Scientist: The target is a DUF167 domain-containing protein from Chloroflexota: MSEPRLHNGKKGAALTVRVVPGSEKDGIVAVLKDGTLKVGVQAQGEAVNNALLAFLAELFEVPVTKFEIVAGASGVDKLISVLDVDVQTVQEKVFARLQ

The starting nanobody, numbered sequentially along its chain: EVQLVESGGGLVQPGGSLRLSCAASGRTDSIAIMAWFRQAPGQEREFVAGIFLSLSIKLYADSVRGRFTNSRDNSKNTLYLQMNSLRAEDTAVYYCAALEYDDDDEVRSLMEADYWGQGTLVTVSS

The predicted pose of the binder on its target:
Amino acid sequence: MSEPRLHNGKKGAALTVRVVPGSEKDGIVAVLKDGTLKVGVQAQGEAVNNALLAFLAELFEVPVTKFEIVAGASGVDKLISVLDVDVQTVQEKVFARLQ
Amino acid sequence: EVQLVESGGGLVQPGGSLRLSCAASGRTDSIAIMAWFRQAPGQEREFVAGIFLSLSIKLYADSVRGRFTNSRDNSKNTLYLQMNSLRAEDTAVYYCAALEYDDDDEVRSLMEADYWGQGTLVTVSS
């Protein structure tokens, strides 16, 4: 998980995510040493980004409208911003969702 | 190999405090998470608190959040658990545990630790 930073002057967090499309279930697969979140989604193709953001919105209990894919929209490695969250809360929710 | 030694357990009244220590030694370079688990009689071992070391992310089970504080000494391989506002339900053997990164430098579970200490008993009783 990346360190927190302000997005357009608002409080929020930045997430480095590697998405795994076509997984058996939506979920946190792993956390990498650099904090990258490996996230599986059942969706494939064009539906992947929406499924990823929907999963993260549910996990962080924040409306999906607070999320933005800042980089990597067409690939599996993504930089995602989320507004109106506390970084500690985000981190705890991620690790609580690991198996 | 990593060795973990807990200390600081004991008998305390409800509402009281204890501080547990876990000293780690050996080859600690591959440790991703140092954690505390506990096991009450007749219960399964459960995660209590942990630290993801590379980013210093502190993790707490819901049952202890706000009452227990994890920390470590930056100059030593020692993990501490400050336990405040103790309740009878906190009575358990507390284990220090270390979870290594897998071969892909990933952490996939908090429940599968690679190294365990001997445990230290905490009894909360009036």
């Amino acid at each position: 998980m990346s360190e927190p930073r302000l997005h357009n002057g608002k409080k929020g967090a930045a997430l480095t995510v590697r998405v795994v499309p076509g997984s058996e279930k939506d979920g946190i697969v792993a956390v990498l040493k650099d904090g990258t979140l490996k996230v599986g989604v059942q969706a494939q193709g064009e539906a992947v980004n929406n499924a990823l953001l929907a999963f993260l919105a549910e996990l962080f209990e924040v409306p999906v409208t607070k999320f933005e894919i800042v980089a990597g929209a067409s690939g599996v490695d993504k930089l995602i911003s989320v507004l109106d969250v506390d970084v500690q809360t985000v981190q705890e929710k991620v690790f609580a969702r690991l198996q | 190999e990593v060795q973990l030694v807990e200390s600081g357990g004991g008998l305390v009244q409800p509402g009281g405090s204890l501080r547990l220590s876990c000293a780690a030694s050996g080859r600690t370079d591959s440790i991703a998470i140092m954690a505390w688990f506990r096991q009450a009689p007749g219960q399964e071992r459960e995660f209590v608190a942990g630290i993801f070391l590379s980013l210093s992310i502190k993790l707490y089970a819901d049952s202890v959040r706000g009452r227990f504080t994890n920390s470590r000494d930056n100059s030593k391989n020692t993990l501490y658990l400050q336990m405040n506002s103790l309740r009878a339900e906190d009575t358990a053997v507390y284990y220090c545990a270390a979870l290594e990164y897998d071969d892909d430098d990933e952490v996939r579970s908090l429940m599968e630790a690679d190294y365990w200490g001997q445990g230290t008993l905490v009894t909360v009783s009036s």

Colleague: Every structure and binding effect here is computed, not measured.

Scientist: What do the nanobody mutations L55I in CDR2 and E106D in CDR3 do?

Colleague: Predicted binding is greatly reduced, and no reliable complex emerges. Leu55 only grazes the target, whereas Glu106 lies against target Ala30 and Leu32 and forms a salt bridge with Lys38. Aspartate keeps the charge but may be too short, though either mutation could be responsible.

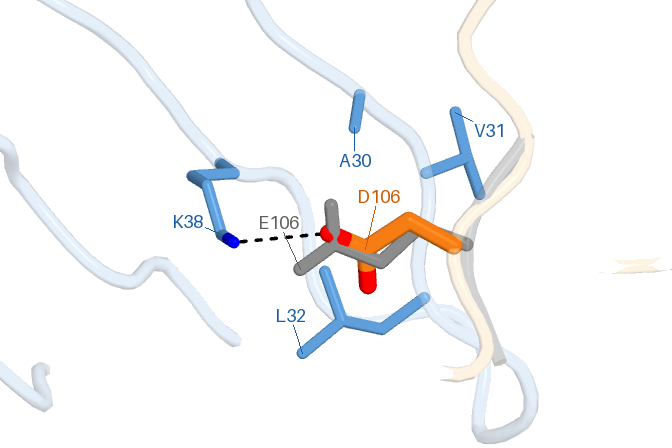
E106D near target Ala30, Leu32 and Lys38, with the old side chain gray, the new one orange and target residues blue. Here and below, any dashes link polar atoms that lie close in one sampled model; a bond that most other predictions lack is treated as absent in the text.

Scientist: How about F52R with K58P, both in CDR2?

Colleague: They sharply reduce predicted binding, leaving the docking uncertain. Phe52 normally rests on target Val31, Lys33 and Phe95, largely greasy surroundings for a charged arginine. Proline could also distort the backbone where Lys58 hydrogen-bonds to target Gln88.

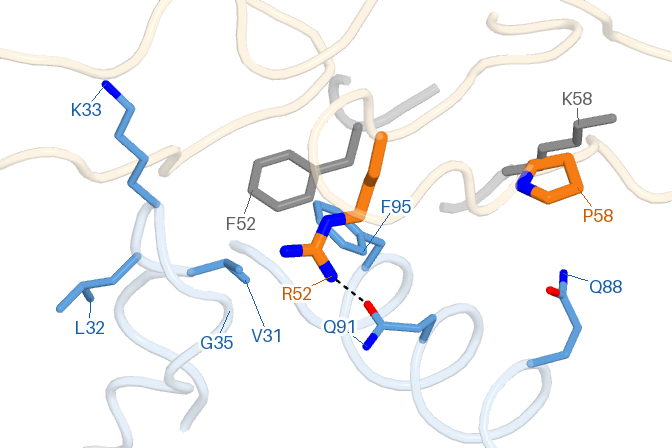
F52R and K58P with target Val31, Lys33, Gln88 and Phe95.

Scientist: And Y101L with R108Q in CDR3?

Colleague: Predicted binding is heavily reduced, with no dependable binding arrangement. Tyr101 lies against target Lys33, and leucine may replace its flat ring poorly. Glutamine would remove the like-charge pairing of Arg108 with target Lys38, but any benefit is hidden in this pair.

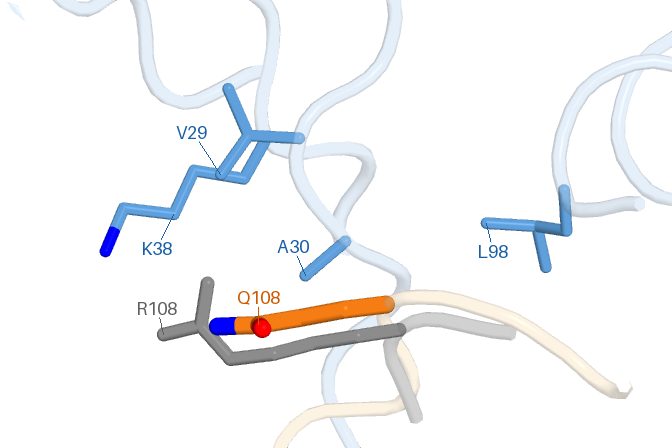
R108Q near target Val29, Ala30, Lys38 and Leu98.

Scientist: What does F52Y do alone?

Colleague: It greatly reduces predicted binding, and the nanobody cannot be placed with confidence. Tyrosine adds just a hydroxyl to the ring touching target Val31, Lys33 and Phe95. I infer that this spot has little room for extra bulk or a polar group.

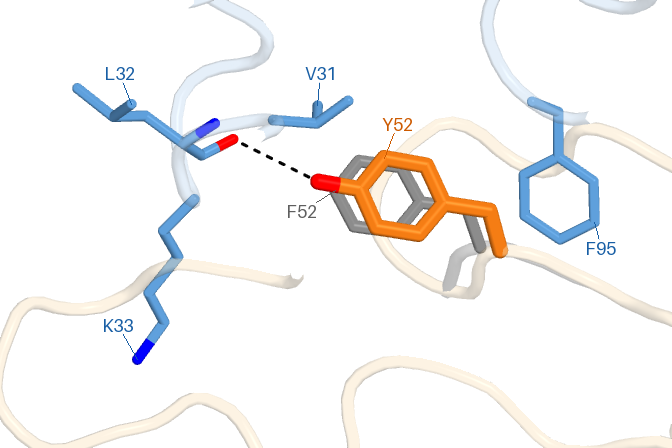
F52Y among target Val31, Leu32, Lys33 and Phe95.

Scientist: What about K58Y with D105Q?

Colleague: Predicted binding is essentially unchanged, so the starting sequence remains the best design so far. Tyr58 keeps the hydrogen bond to target Gln88, and Gln105 in CDR3 keeps the one to target Lys33. Both use the nanobody's backbone, which may explain why these side chains can change.

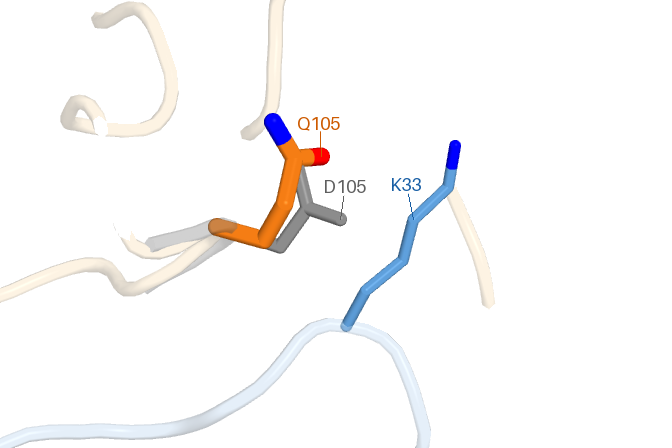
D105Q beside target Lys33.

Scientist: And Y101F with M111N, in CDR3?

Colleague: Predicted binding is improved, making this the best design so far. Phe101 lies against target Lys33 as tyrosine does, so that contact needs no hydroxyl. Met111 only brushes the target's terminal Gln99, while the smaller, polar Asn111 settles against it. Either mutation could supply the gain.

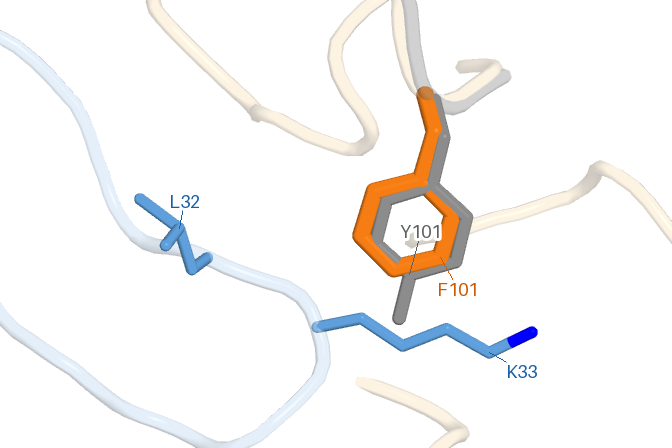
Y101F beside target Leu32 and Lys33.

Scientist: What happens on adding L99I in the nanobody's CDR3?

Colleague: This improves predicted binding and is carried forward too. Neither leucine nor isoleucine touches the target consistently, so contacts don't explain it. Isoleucine branches nearer the backbone and might steady the base of the loop.

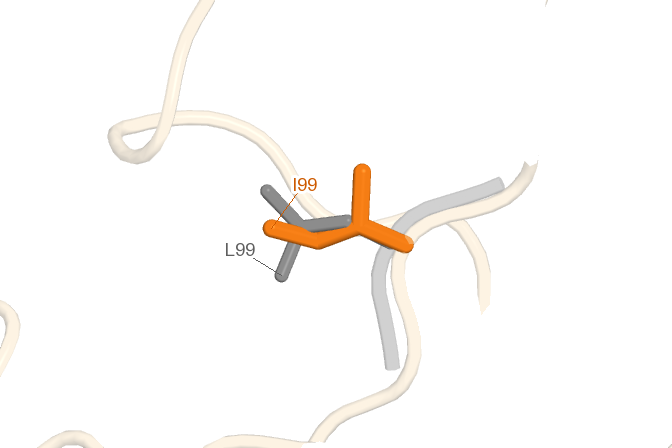
L99I, with no target residue close enough to draw.

Scientist: How does F52W with D105Y compare?

Colleague: Predicted binding is much reduced from the best design so far. Trp52 keeps phenylalanine's contacts and adds target Leu32, while Tyr105 retains the backbone bond to target Lys33. No lost contact accounts for the drop. The larger ring at 52 may fit awkwardly, although it isn't isolated here.

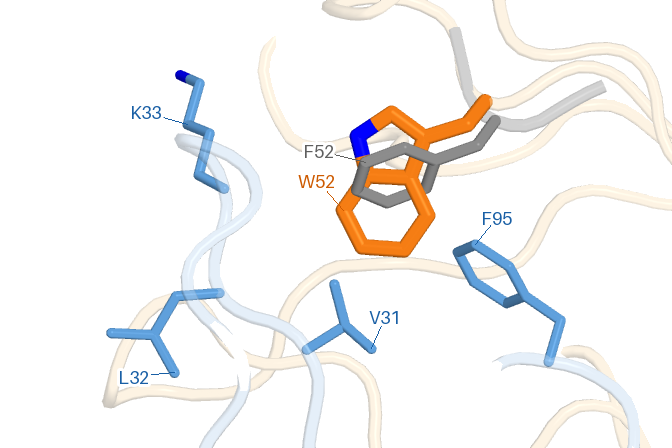
F52W among target Val31, Leu32, Lys33 and Phe95.

Scientist: And D105L with R108I?

Colleague: The pair greatly reduces predicted binding and yields no trustworthy complex. Asp105 bonds through its backbone to target Lys33, and Arg108 sits near target Lys38. Two greasy replacements might unsettle this polar loop. Again, removing the apparent repulsion doesn't rescue the variant.

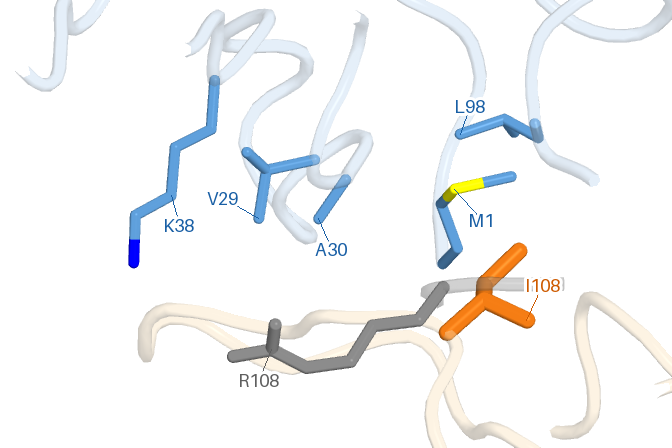
R108I near target Val29, Ala30, Lys38 and Leu98.

Scientist: What about the charge reversal D114K in CDR3?

Colleague: It leaves predicted binding about the same and isn't kept. Neither residue has a lasting target contact. Elsewhere, nanobody Ser109 and Asn111 lose hydrogen bonds to the backbone of target Gln99, suggesting that those bonds contribute little.

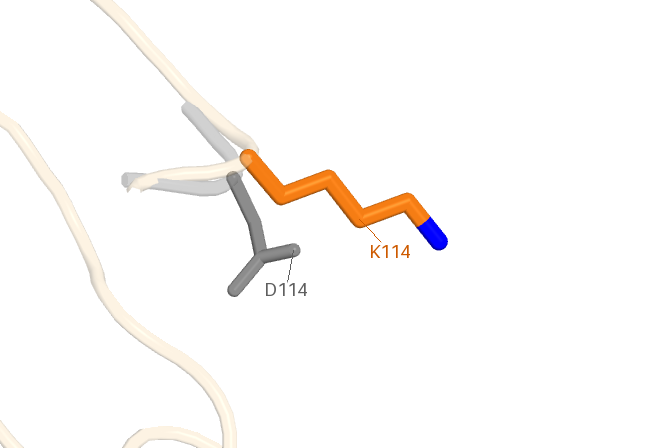
D114K, with no target residue close enough to draw.

Scientist: Next, F101S with E106P?

Colleague: Predicted binding is sharply reduced, and the docking becomes unreliable. Serine removes the ring against target Lys33. Proline cannot reproduce Glu106's salt bridge to target Lys38, and may bend a stretch whose neighbors bond to the target's backbone. Both are plausible causes.

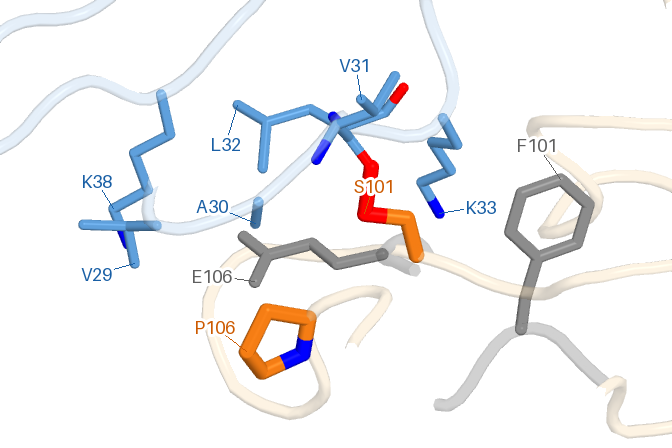
F101S and E106P near target Ala30, Leu32, Lys33 and Lys38.

Scientist: And D102N with A113P, also in CDR3?

Colleague: Together they improve predicted binding, and both join the best design so far. Neither position contacts the target steadily, before or after, so the effect is presumably indirect. Asparagine removes a charge from an acidic run and proline may stiffen the loop, but their contributions can't be separated.

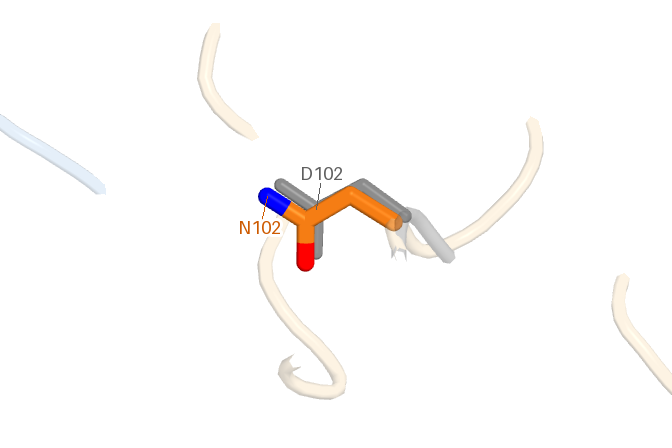
D102N, with no target residue close enough to draw.

Scientist: What do S56G in CDR2 and D104E in CDR3 do?

Colleague: Predicted binding is effectively unchanged, so neither is retained. Position 56 has no persistent target contact with either residue. Glu104 reaches just far enough to brush target Lys38, unlike aspartate, but forms no salt bridge.

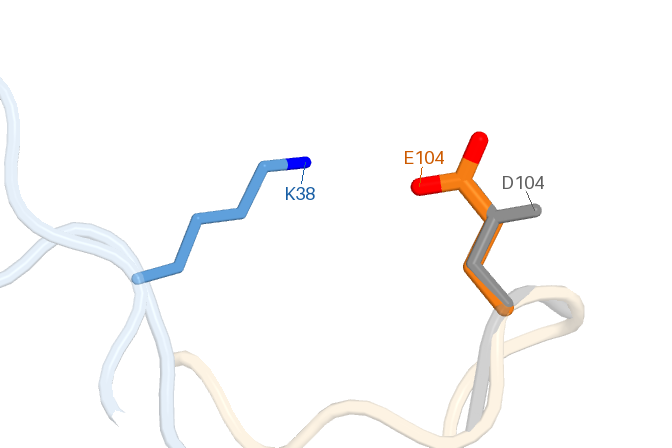
D104E near target Lys38.

Scientist: How about I57N with E106V?

Colleague: This variant has greatly reduced predicted binding and no convincing placement. Ile57 in CDR2 leans on Gln91 and Phe95 of the target's helix, where polar asparagine probably fits less well. Valine also gives up Glu106's reach and its charge pairing with target Lys38. Either loss could matter.

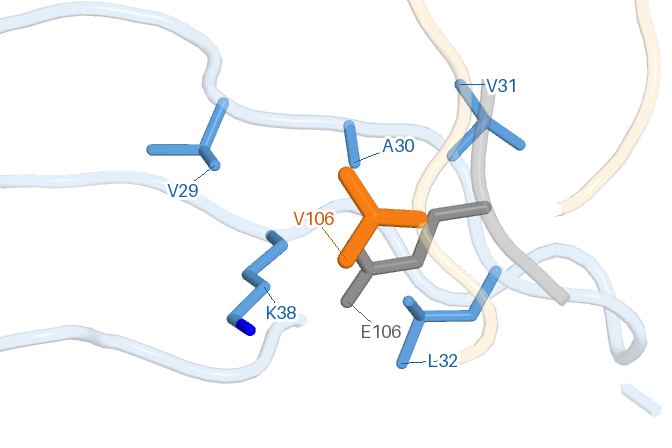
E106V near target Ala30, Leu32 and Lys38.

Scientist: And K58L alone?

Colleague: Predicted binding stays about level, and lysine is kept. In the best design so far, Lys58 only skims target Glu92; leucine skims Gln88 and Glu92. As with tyrosine earlier, the positive charge seems dispensable.

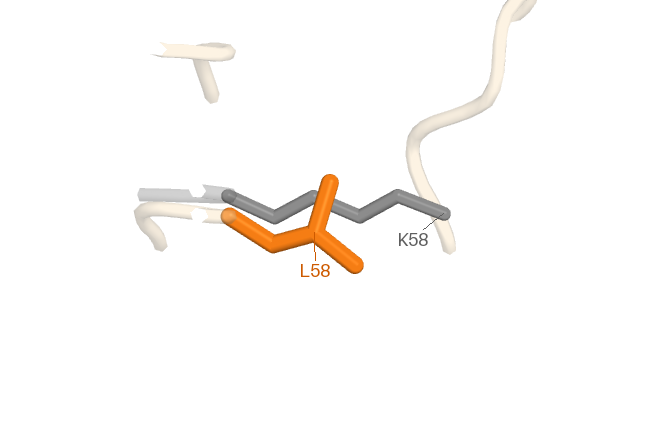
K58L, with no target residue close enough to draw.

Scientist: What about its neighbor, L59H?

Colleague: Predicted binding is strongly reduced. Leu59 rests on target Phe95. Histidine keeps that contact, adds Ala96 and hydrogen-bonds to Gln99. Nanobody Phe47, Val107 and Leu110 also gain contacts, while Ser54 stops leaning on target Lys33. These gains don't explain the drop, but a polar ring may suit Phe95 less well than leucine does.

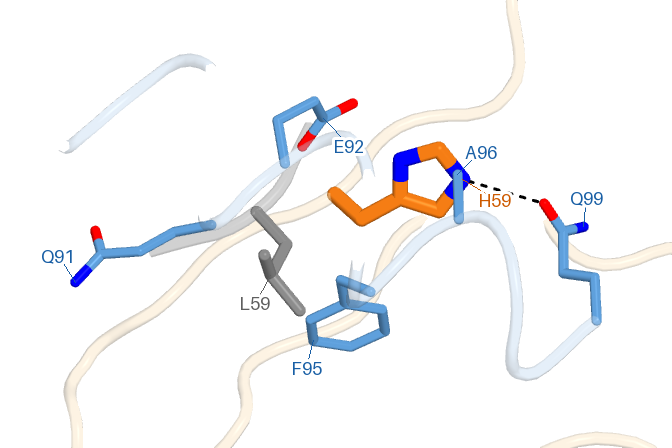
L59H near target Phe95, Ala96 and Gln99.

Scientist: And D105Y with V107L in CDR3?

Colleague: Predicted binding is virtually unchanged, and neither is adopted. Both positions keep their backbone bonds, to target Lys33 and Val31 respectively. Leu107 also reaches target Phe95 and Leu98, without net benefit. Tyr105 being tolerated here points toward Trp52 as the likelier problem in the earlier pairing.

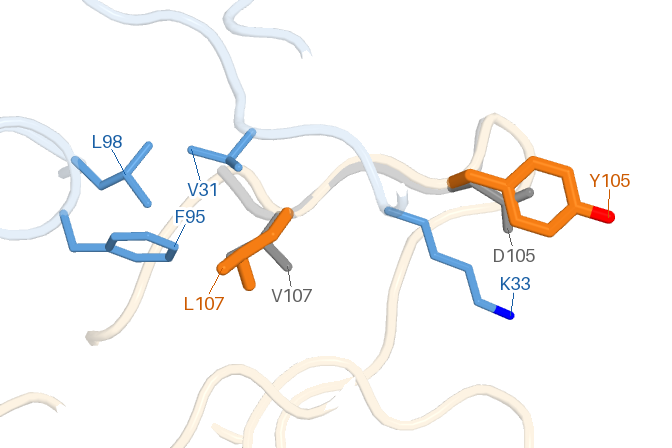
D105Y and V107L with target Val31, Lys33, Phe95 and Leu98.

Scientist: What about E106L with L110G?

Colleague: They greatly reduce predicted binding, and no credible complex is modelled. Leucine at 106 might still cover target Ala30 and Leu32, but cannot form the salt bridge with Lys38. Glycine removes Leu110's side chain from target Phe95 and may loosen CDR3. The two effects are entangled.

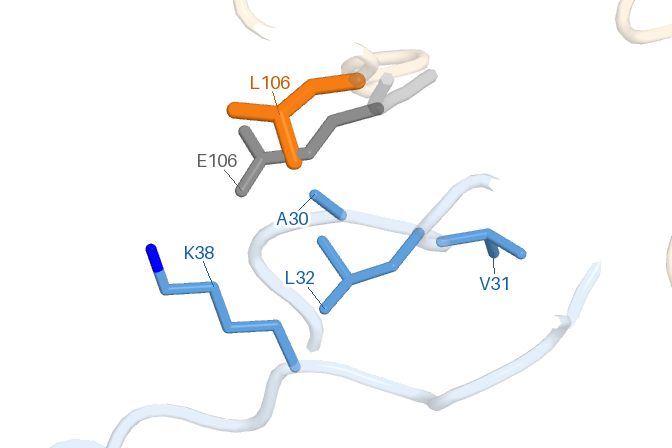
E106L near target Ala30, Leu32 and Lys38.

Scientist: Which design is best overall?

Colleague: The one carrying L99I, Y101F, D102N, M111N and A113P, all in CDR3. Its predicted binding is greatly improved over the start, and its interface is confidently modelled: EVQLVESGGGLVQPGGSLRLSCAASGRTDSIAIMAWFRQAPGQEREFVAGIFLSLSIKLYADSVRGRFTNSRDNSKNTLYLQMNSLRAEDTAVYYCAAIEFNDDDEVRSLNEPDYWGQGTLVTVSS

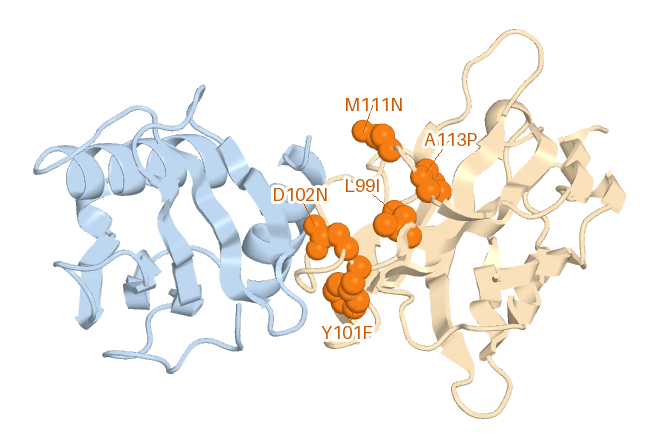
The whole final complex, with the target pale blue, the nanobody pale orange and side chains that differ from the start as orange spheres.

Scientist: So what does this target want from a binder?

Colleague: The predictions favor hydrophobic cover for target Phe95, supplied by nanobody Ile33, Phe52, Ile57, Leu59 and Leu110. The clearest preferences are phenylalanine at 52 and leucine at 59, where single, more polar replacements cost heavily.

They also favor hydrogen bonds from the nanobody's backbone at 105 and 107 to that of target Lys33 and Val31, with some freedom in those side chains. Ser54 bonds to the backbone of target Lys33, and an aromatic ring at 101 lies against that lysine. Nanobody Glu106 pairs with target Lys38, and framework Arg65 with target Glu92. Glu106 and Arg108 look worth keeping, since every variant replacing either has much lower predicted binding, though always alongside another mutation.

Beyond that, the predictions favor refining CDR3 around these anchors, even at positions that don't touch the target. They weigh against enlarging Phe52, putting polar groups against target Phe95, or adding contacts for their own sake.